# Fitting a nanobody to a charged site on dihydroneopterin aldolase

How does a binder hold a surface where positive and negative charges lie side by side? This site on Tepidiphilus dihydroneopterin aldolase mixes arginines and glutamates with a few nonpolar residues, so a side chain attracted to one neighbour may be repelled by the next. All structures and binding outcomes here are computed predictions, not assay results.

The target sequence: MDSIFIEGLRVEARVGVYAREQVAPQSLTIDLSLGIPPEAGRGDELATTIDYARVIDRVKEELAGRHFRLLERLGEHLVGMLFAEFDASWVRVKIAKIGVRPEVKNVGILLERRRDVG

The starting nanobody: QVQLQESGGGLVQPGGSLRLSCAASGFIVYDNDMYWVRQAPEKGLEWVSTIGGGRDNTYYKDSVKGRFTVSRDNAKNTLYLQMNSLKPEDAAQYYCARYEVSRYRGTVKEYRGQGTQVTVSS

Structure prediction before any mutation:
Amino acid sequence: MDSIFIEGLRVEARVGVYAREQVAPQSLTIDLSLGIPPEAGRGDELATTIDYARVIDRVKEELAGRHFRLLERLGEHLVGMLFAEFDASWVRVKIAKIGVRPEVKNVGILLERRRDVG
Amino acid sequence: QVQLQESGGGLVQPGGSLRLSCAASGFIVYDNDMYWVRQAPEKGLEWVSTIGGGRDNTYYKDSVKGRFTVSRDNAKNTLYLQMNSLKPEDAAQYYCARYEVSRYRGTVKEYRGQGTQVTVSS
Repeated sequence: MDSIFIEGLRVEARVGVYAREQVAPQSLTIDLSLGIPPEAGRGDELATTIDYARVIDRVKEELAGRHFRLLERLGEHLVGMLFAEFDASWVRVKIAKIGVRPEVKNVGILLERRRDVG
Repeated sequence: QVQLQESGGGLVQPGGSLRLSCAASGFIVYDNDMYWVRQAPEKGLEWVSTIGGGRDNTYYKDSVKGRFTVSRDNAKNTLYLQMNSLKPEDAAQYYCARYEVSRYRGTVKEYRGQGTQVTVSS
């Protein structure tokens, strides 16, 4: 299954349950993979594939002004938007916080979702 | 249980207007991201418009920007799509939709109604 991917997208988002996290945005890194439908790119036309520049813009717009208590909820929100607005057969989203602890490079979550055929 | 019912479709000449409605029950429209999608014969589902849950920001497919307007009436729990300057390529079955992301199944579930037909012809 072919995919389009975006790695290392830096974003600011309000995430967390602690008071300090609720009032100040945190720097996150987002990796995205969107499954390309079988018919995508058959005609060498941009309209037959996923526009990654628009994906980046929409992710940033969706995180602006929103607050999430849990990374899982942020991830689920993005997954819903990606399925609804882009012709993806499946979606993988990895969201990481950087510098949470000195012994850890990053910590985060990974979500994978497919369309429910049923 | 979630139910969506589209209405307001019909036959219109090029350049004409239609207003589609989507009556919702089983959830609060204002609290959810809501979408309009459409399907022409022998084509896949195509995203048309988004209105954000708890917010008034809206987004449109490039080919409908400036011609279509999505809105909602929270008192009636109803989503609308105002379609102006209709073109033959806009002819399709139109659906309103809500997506639910399932942790247990690892899937995304789509809720949509039966749709309403928009036909554009001279």

Residues are numbered sequentially along each chain, not by an antibody convention. Each round mutates the best design so far and is compared with it.

## Round 1

Val101, in the binder's third binding loop (CDR3), rests against target Glu76, Val79 and Arg113. How does Val101→Glu affect binding strength?

Predicted strength falls sharply, and no reliable binding arrangement emerges. The new carboxylate probably repels target Glu76.

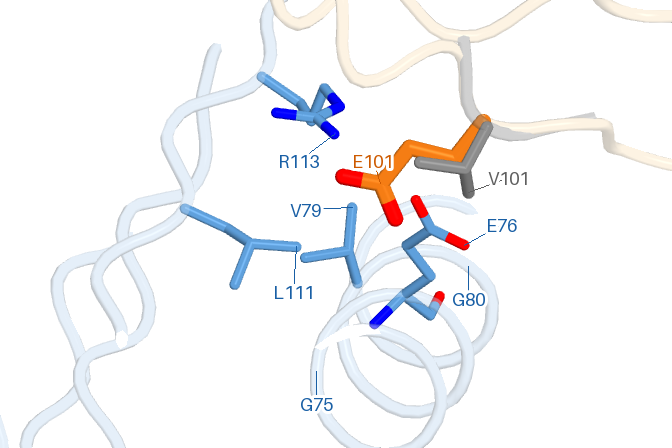
Val101→Glu overlaid on the earlier pose near target Glu76, Val79 and Arg113, with the old side chain gray, the new one orange and target residues blue. Here and below, any dashes link polar atoms that lie close in one sampled model; the text counts only contacts that most of the models share.

## Round 2

Binder Thr107 contacts target Asp116, which binder Lys109 only grazes. Does Thr107→Tyr + Lys109→Tyr weaken or strengthen the grip?

Neither: the modelled grip is essentially unchanged. Tyr107 spreads over target Arg114, Arg115 and Asp116 while Tyr109 stays peripheral, so more contact need not help.

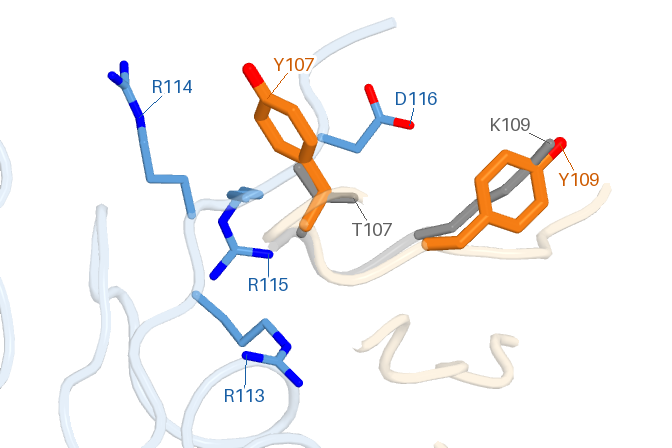
Thr107→Tyr + Lys109→Tyr beside target Arg114, Arg115 and Asp116.

## Round 3

Thr50, in the binder's CDR2, hydrogen-bonds to target Glu85. After Thr50→Glu, does the nanobody bind more or less avidly?

Far less avidly, the prediction suggests, with no convincing placement. Replacing a small hydrogen-bond donor with a longer acid likely brings crowding and repulsion.

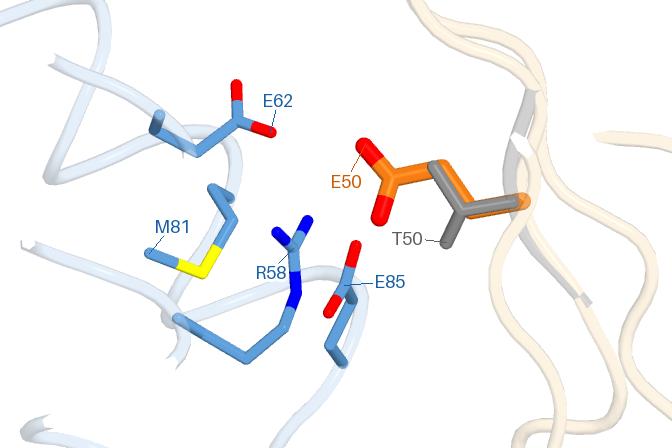
Thr50→Glu overlaid on the earlier pose near target Arg58, Glu62 and Glu85.

## Round 4

Tyr99, in the binder's CDR3, leans on target Ala84. What would you expect from Tyr99→Met?

Expect stronger binding. Met99 reaches both Phe83 and Ala84 on the target helix, although binder Arg103 loses its salt bridge to target Glu76. A flexible nonpolar chain may fit this patch better than a rigid ring. The mutation is carried forward.

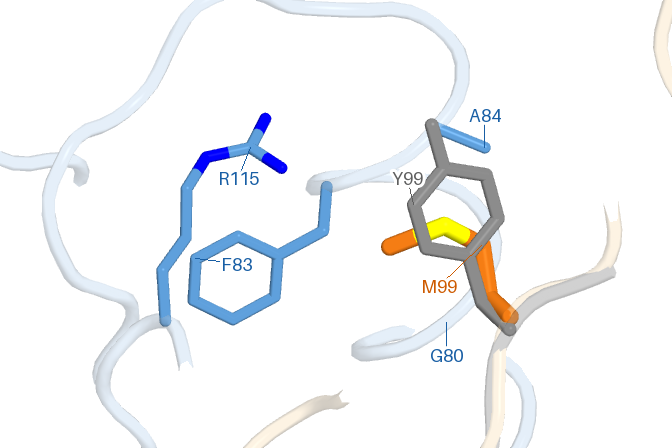
Tyr99→Met beside target Gly80, Phe83 and Ala84.

## Round 5

Asp33, in the binder's CDR1, forms a salt bridge with target Arg66 but lies near target Glu62. What does Asp33→Ser do to binding strength?

Computed strength is about the same. Ser33 merely brushes target His77, and binder Met99 adds contact with target Gly80. Losing an attraction and a repulsion together may cancel out.

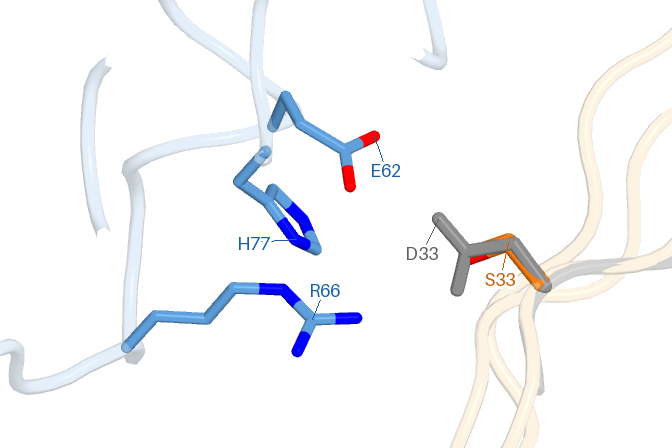
Asp33→Ser beside target Glu62, Arg66 and His77.

## Round 6

Binder Val101 contacts target Glu76, Val79 and Arg113, while binder Gly106 pairs backbone to backbone with target Arg114. Does Val101→Tyr + Gly106→Gln tighten or loosen the grip?

It loosens the predicted grip. Gln106 keeps the pairing and hydrogen-bonds to target Arg113, but Tyr101 only skims target Glu76, and binder Ser102 loses its backbone bond to Arg113. The ring may fit poorly, though neither mutation is tested alone.

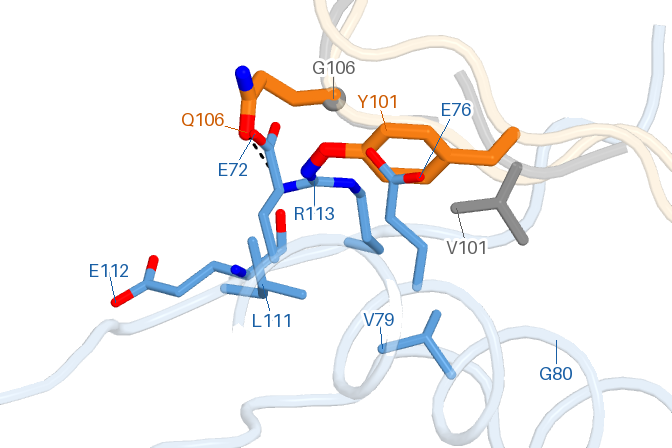
Val101→Tyr + Gly106→Gln beside target Glu76, Val79 and Arg113.

## Round 7

Binder Arg55 lies against target Gly65 and Arg66. Binder Val108 touches target Phe83 and Arg113 and shares backbone hydrogen bonds with Arg114 and Asp116. Is binding more or less avid after Arg55→Glu + Val108→Asp?

Much less avid, as modelled, with no dependable pose. An acid between the target's nonpolar Phe83 and acidic Asp116 is a plausible cause, but Glu55 may contribute.

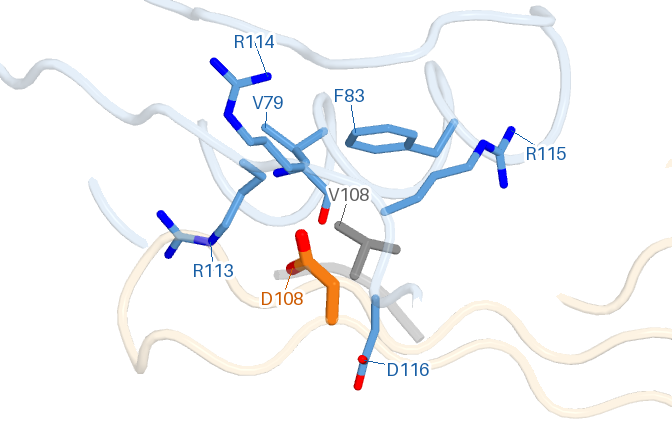
Val108→Asp overlaid on the earlier pose near target Phe83, Arg113 and Asp116.

## Round 8

Gly52, in the binder's CDR2, hardly reaches target Arg66. What would you anticipate from Gly52→Ser?

Expect roughly unchanged binding. Ser52 only grazes target Glu62 and Arg66, perhaps being too short to engage either.

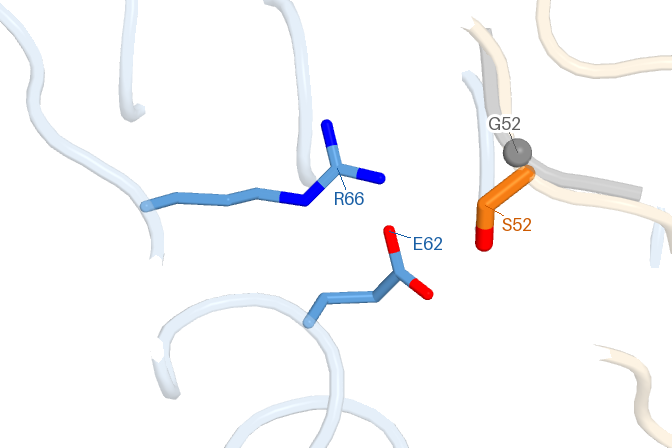
Gly52→Ser beside target Glu62 and Arg66.

## Round 9

Binder Arg55 hydrogen-bonds to the backbone of target Gly65, beside Arg66, and the backbone of binder Ser102 bonds to target Arg113. How does Arg55→Tyr + Ser102→Trp affect binding strength?

Predicted strength holds roughly steady. Both bonds disappear, but Tyr55 rests on target Arg66 and Trp102 on target Asp116. New salt bridges from binder Arg103 and Arg105 to target Glu76 and Asp116, respectively, may help compensate.

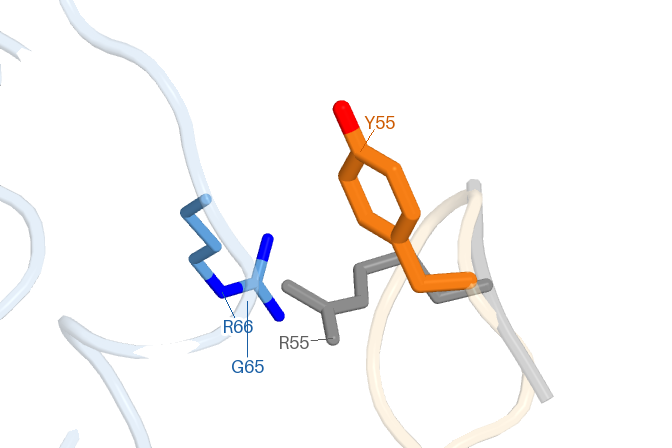
Arg55→Tyr beside target Gly65 and Arg66.

## Round 10

Binder Tyr35 covers target Ala84 and Glu85, and binder Tyr59 covers target Arg58 and Glu61. Does Tyr35→Asn + Tyr59→Asn weaken or strengthen the grip?

It weakens the computed grip. Asn35 scarcely meets Ala84, and Asn59 retains only Arg58. Small amides probably cannot replace broad rings against these target helices.

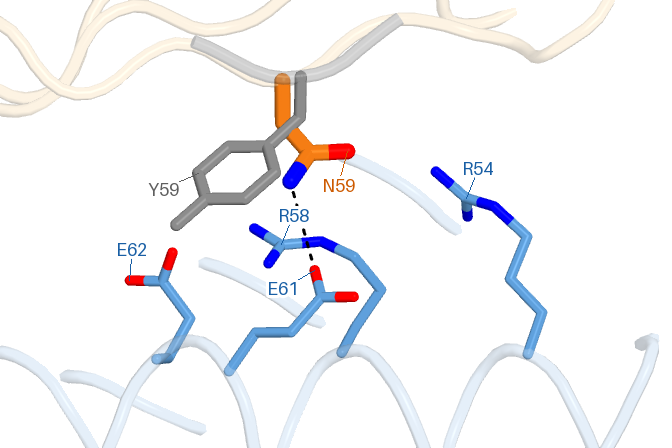
Tyr59→Asn beside target Arg58 and Glu61.

## Round 11

Binder Val101 sits against target Glu76, Val79 and Arg113, while binder Glu110 brushes target Arg115. After Val101→Arg + Glu110→Met, does the nanobody bind more or less avidly?

More avidly, by prediction. Arg101 forms a salt bridge with target Glu76, and Met110 lightly touches target Ala84. The charge pairing is a likely contributor, given how glutamate fares at 101, but the two effects are not separated. Both mutations are carried forward.

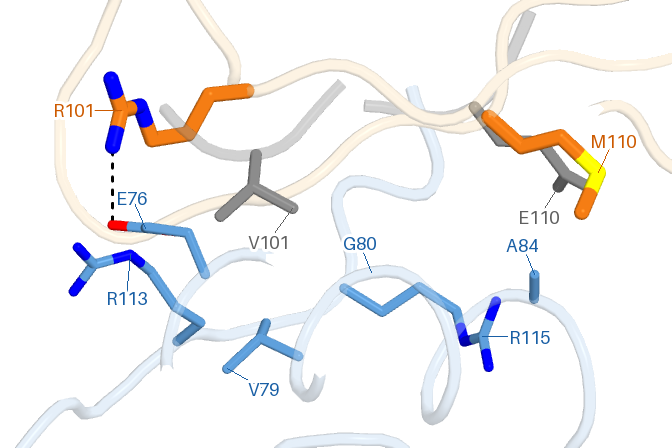
Val101→Arg + Glu110→Met beside target Glu76, Ala84 and Arg115.

## Round 12

Binder Thr50 hydrogen-bonds to target Glu85, and binder Tyr59 lies across target Arg58 and Glu61. What would you expect from Thr50→Arg + Tyr59→Gln?

Expect much weaker binding, with no trustworthy pose. Arginine complements Glu85 in charge, so its bulk may be the trouble, along with the loss of the ring at 59.

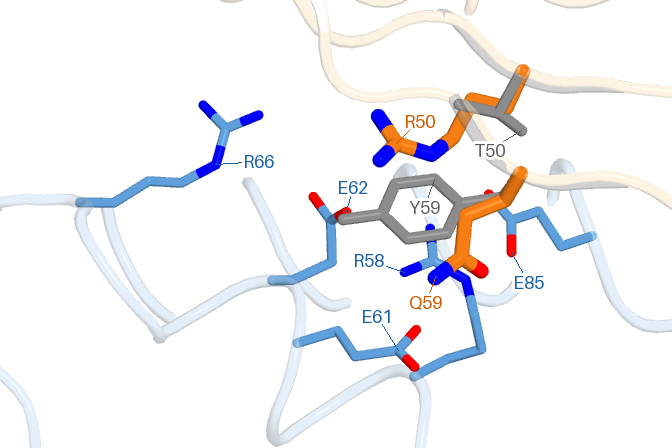
Thr50→Arg + Tyr59→Gln overlaid on the earlier pose near target Arg58, Glu61 and Glu85.

## Round 13

Binder Arg55 now bonds to the backbone of target Ala64 and touches Arg66, while binder Tyr59 contacts target Arg58 and Glu61. What does Arg55→Tyr + Tyr59→Arg do to binding strength?

Modelled strength decreases. Tyr55 finds no lasting contact. Arg59 gains a salt bridge to target Glu62 and a bond to the Glu61 backbone, but repulsion from target Arg58 may offset them.

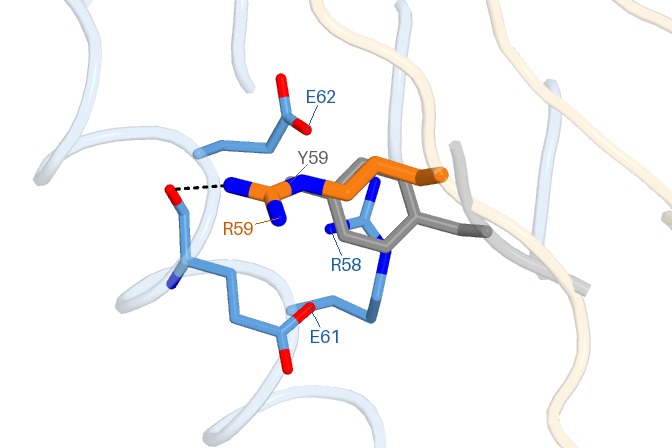
Tyr59→Arg beside target Arg58, Glu61 and Glu62.

## Round 14

Binder Met110 just reaches target Ala84. Does Met110→Trp tighten or loosen the grip?

It greatly loosens the predicted grip. Trp110 presses on Ala84, but binder Arg101 loses target Glu76 and binder Tyr59 loses target Glu61. The large ring may nudge the wider interface out of position.

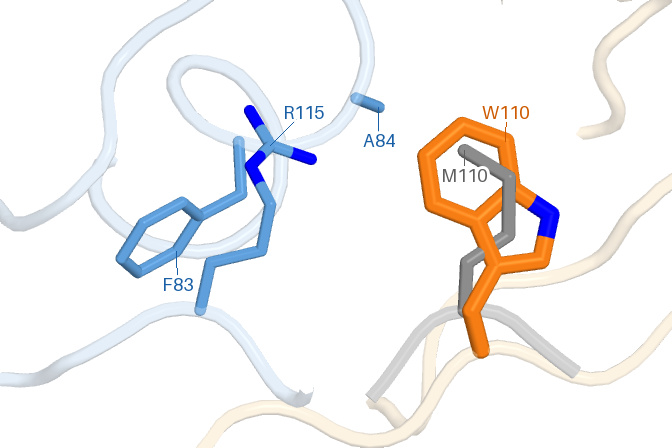
Met110→Trp beside target Phe83, Ala84 and Arg115.

## Round 15

Binder Arg55 still engages the backbone of target Ala64 and lies against Arg66. Is binding more or less avid after Arg55→Tyr alone?

Apparently neither; computed binding looks unchanged. Tyr55 keeps the Arg66 contact and bonds to the backbone of target Gly65. This implicates Arg59, alone or in combination, in the round 13 decline.

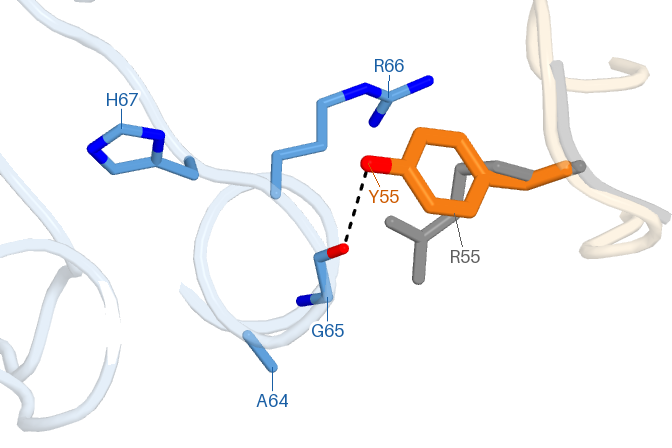
Arg55→Tyr beside target Ala64, Gly65 and Arg66.

## Round 16

Binder Gly52 grazes target Arg66. Binder Val108 contacts target Phe83 and Arg113 and pairs with the backbones of Arg114 and Asp116. What should follow from Gly52→Asn + Val108→Ala?

Expect stronger binding. Asn52 hydrogen-bonds to target Glu62, while Ala108 gives up Arg113 but keeps Phe83 and the backbone bonds. Binder Arg101 shifts from target Glu76 to Gly80. Asparagine may reach where serine cannot, although either mutation could supply the gain. Both are carried forward.

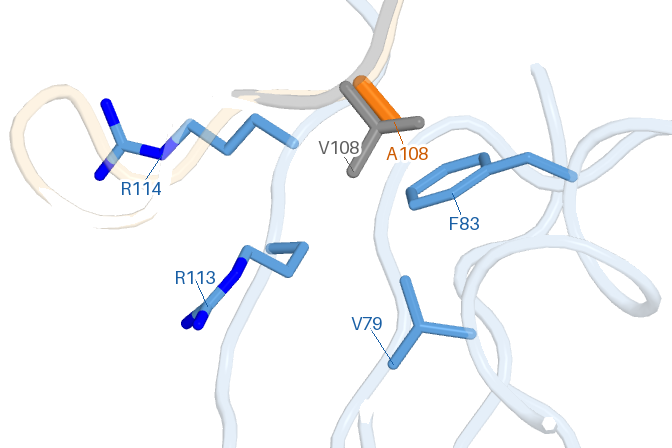
Val108→Ala beside target Phe83, Arg113 and Arg114.

## Round 17

Binder Tyr59 rests on target Arg58 and Glu61. How does Tyr59→Gln alone affect binding strength?

Predicted strength decreases. Gln59 holds only Arg58, and the lost ring contact seemingly outweighs a restored salt bridge between binder Arg101 and target Glu76.

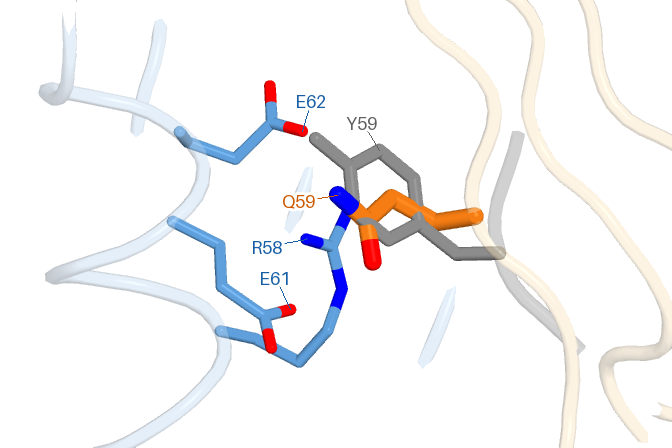
Tyr59→Gln beside target Arg58, Glu61 and Glu62.

## What the target asks of a binder

The best design overall comes from round 16 and carries Gly52→Asn + Tyr99→Met + Val101→Arg + Val108→Ala + Glu110→Met. It is predicted to bind far better than the start, with a confidently modelled interface.

Its sequence: QVQLQESGGGLVQPGGSLRLSCAASGFIVYDNDMYWVRQAPEKGLEWVSTINGGRDNTYYKDSVKGRFTVSRDNAKNTLYLQMNSLKPEDAAQYYCARMERSRYRGTAKMYRGQGTQVTVSS

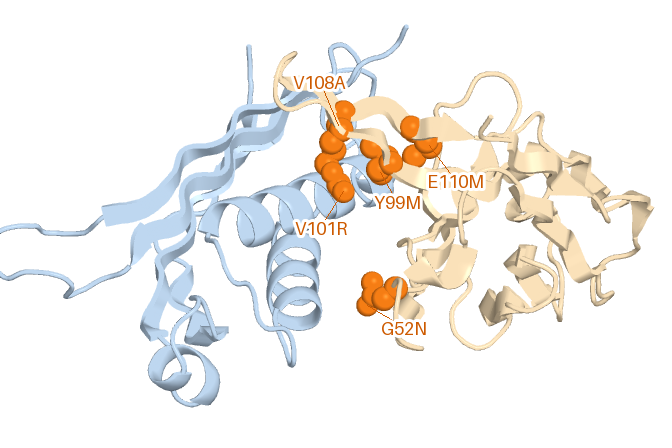
The whole final complex, target pale blue and binder pale orange, with side chains that differ from the start as orange spheres.

Along the target's helices, the predictions favor broad aromatic contacts: binder Tyr35 on Ala84 and Glu85, Trp47 (never varied) on Arg54 and Glu85, and especially Tyr59 on Arg58 and Glu61. They also favor compact, neutral hydrogen-bond donors, with binder Thr50 facing target Glu85 and Asn52 facing target Glu62.

In CDR3, they favor flexible, nonpolar Met99 and a small nonpolar residue at 108 against target Phe83, with the backbones of binder residues 106 and 108 bonded along target Arg114 and Asp116. Arg101 is favored together with Met110, though its salt bridge does not persist. Binder positions 33 and 55 allow some latitude.

The predictions argue against a long charged residue at binder position 50, an acid at 101 and possibly 108, tryptophan at 110, and giving up the ring at 59.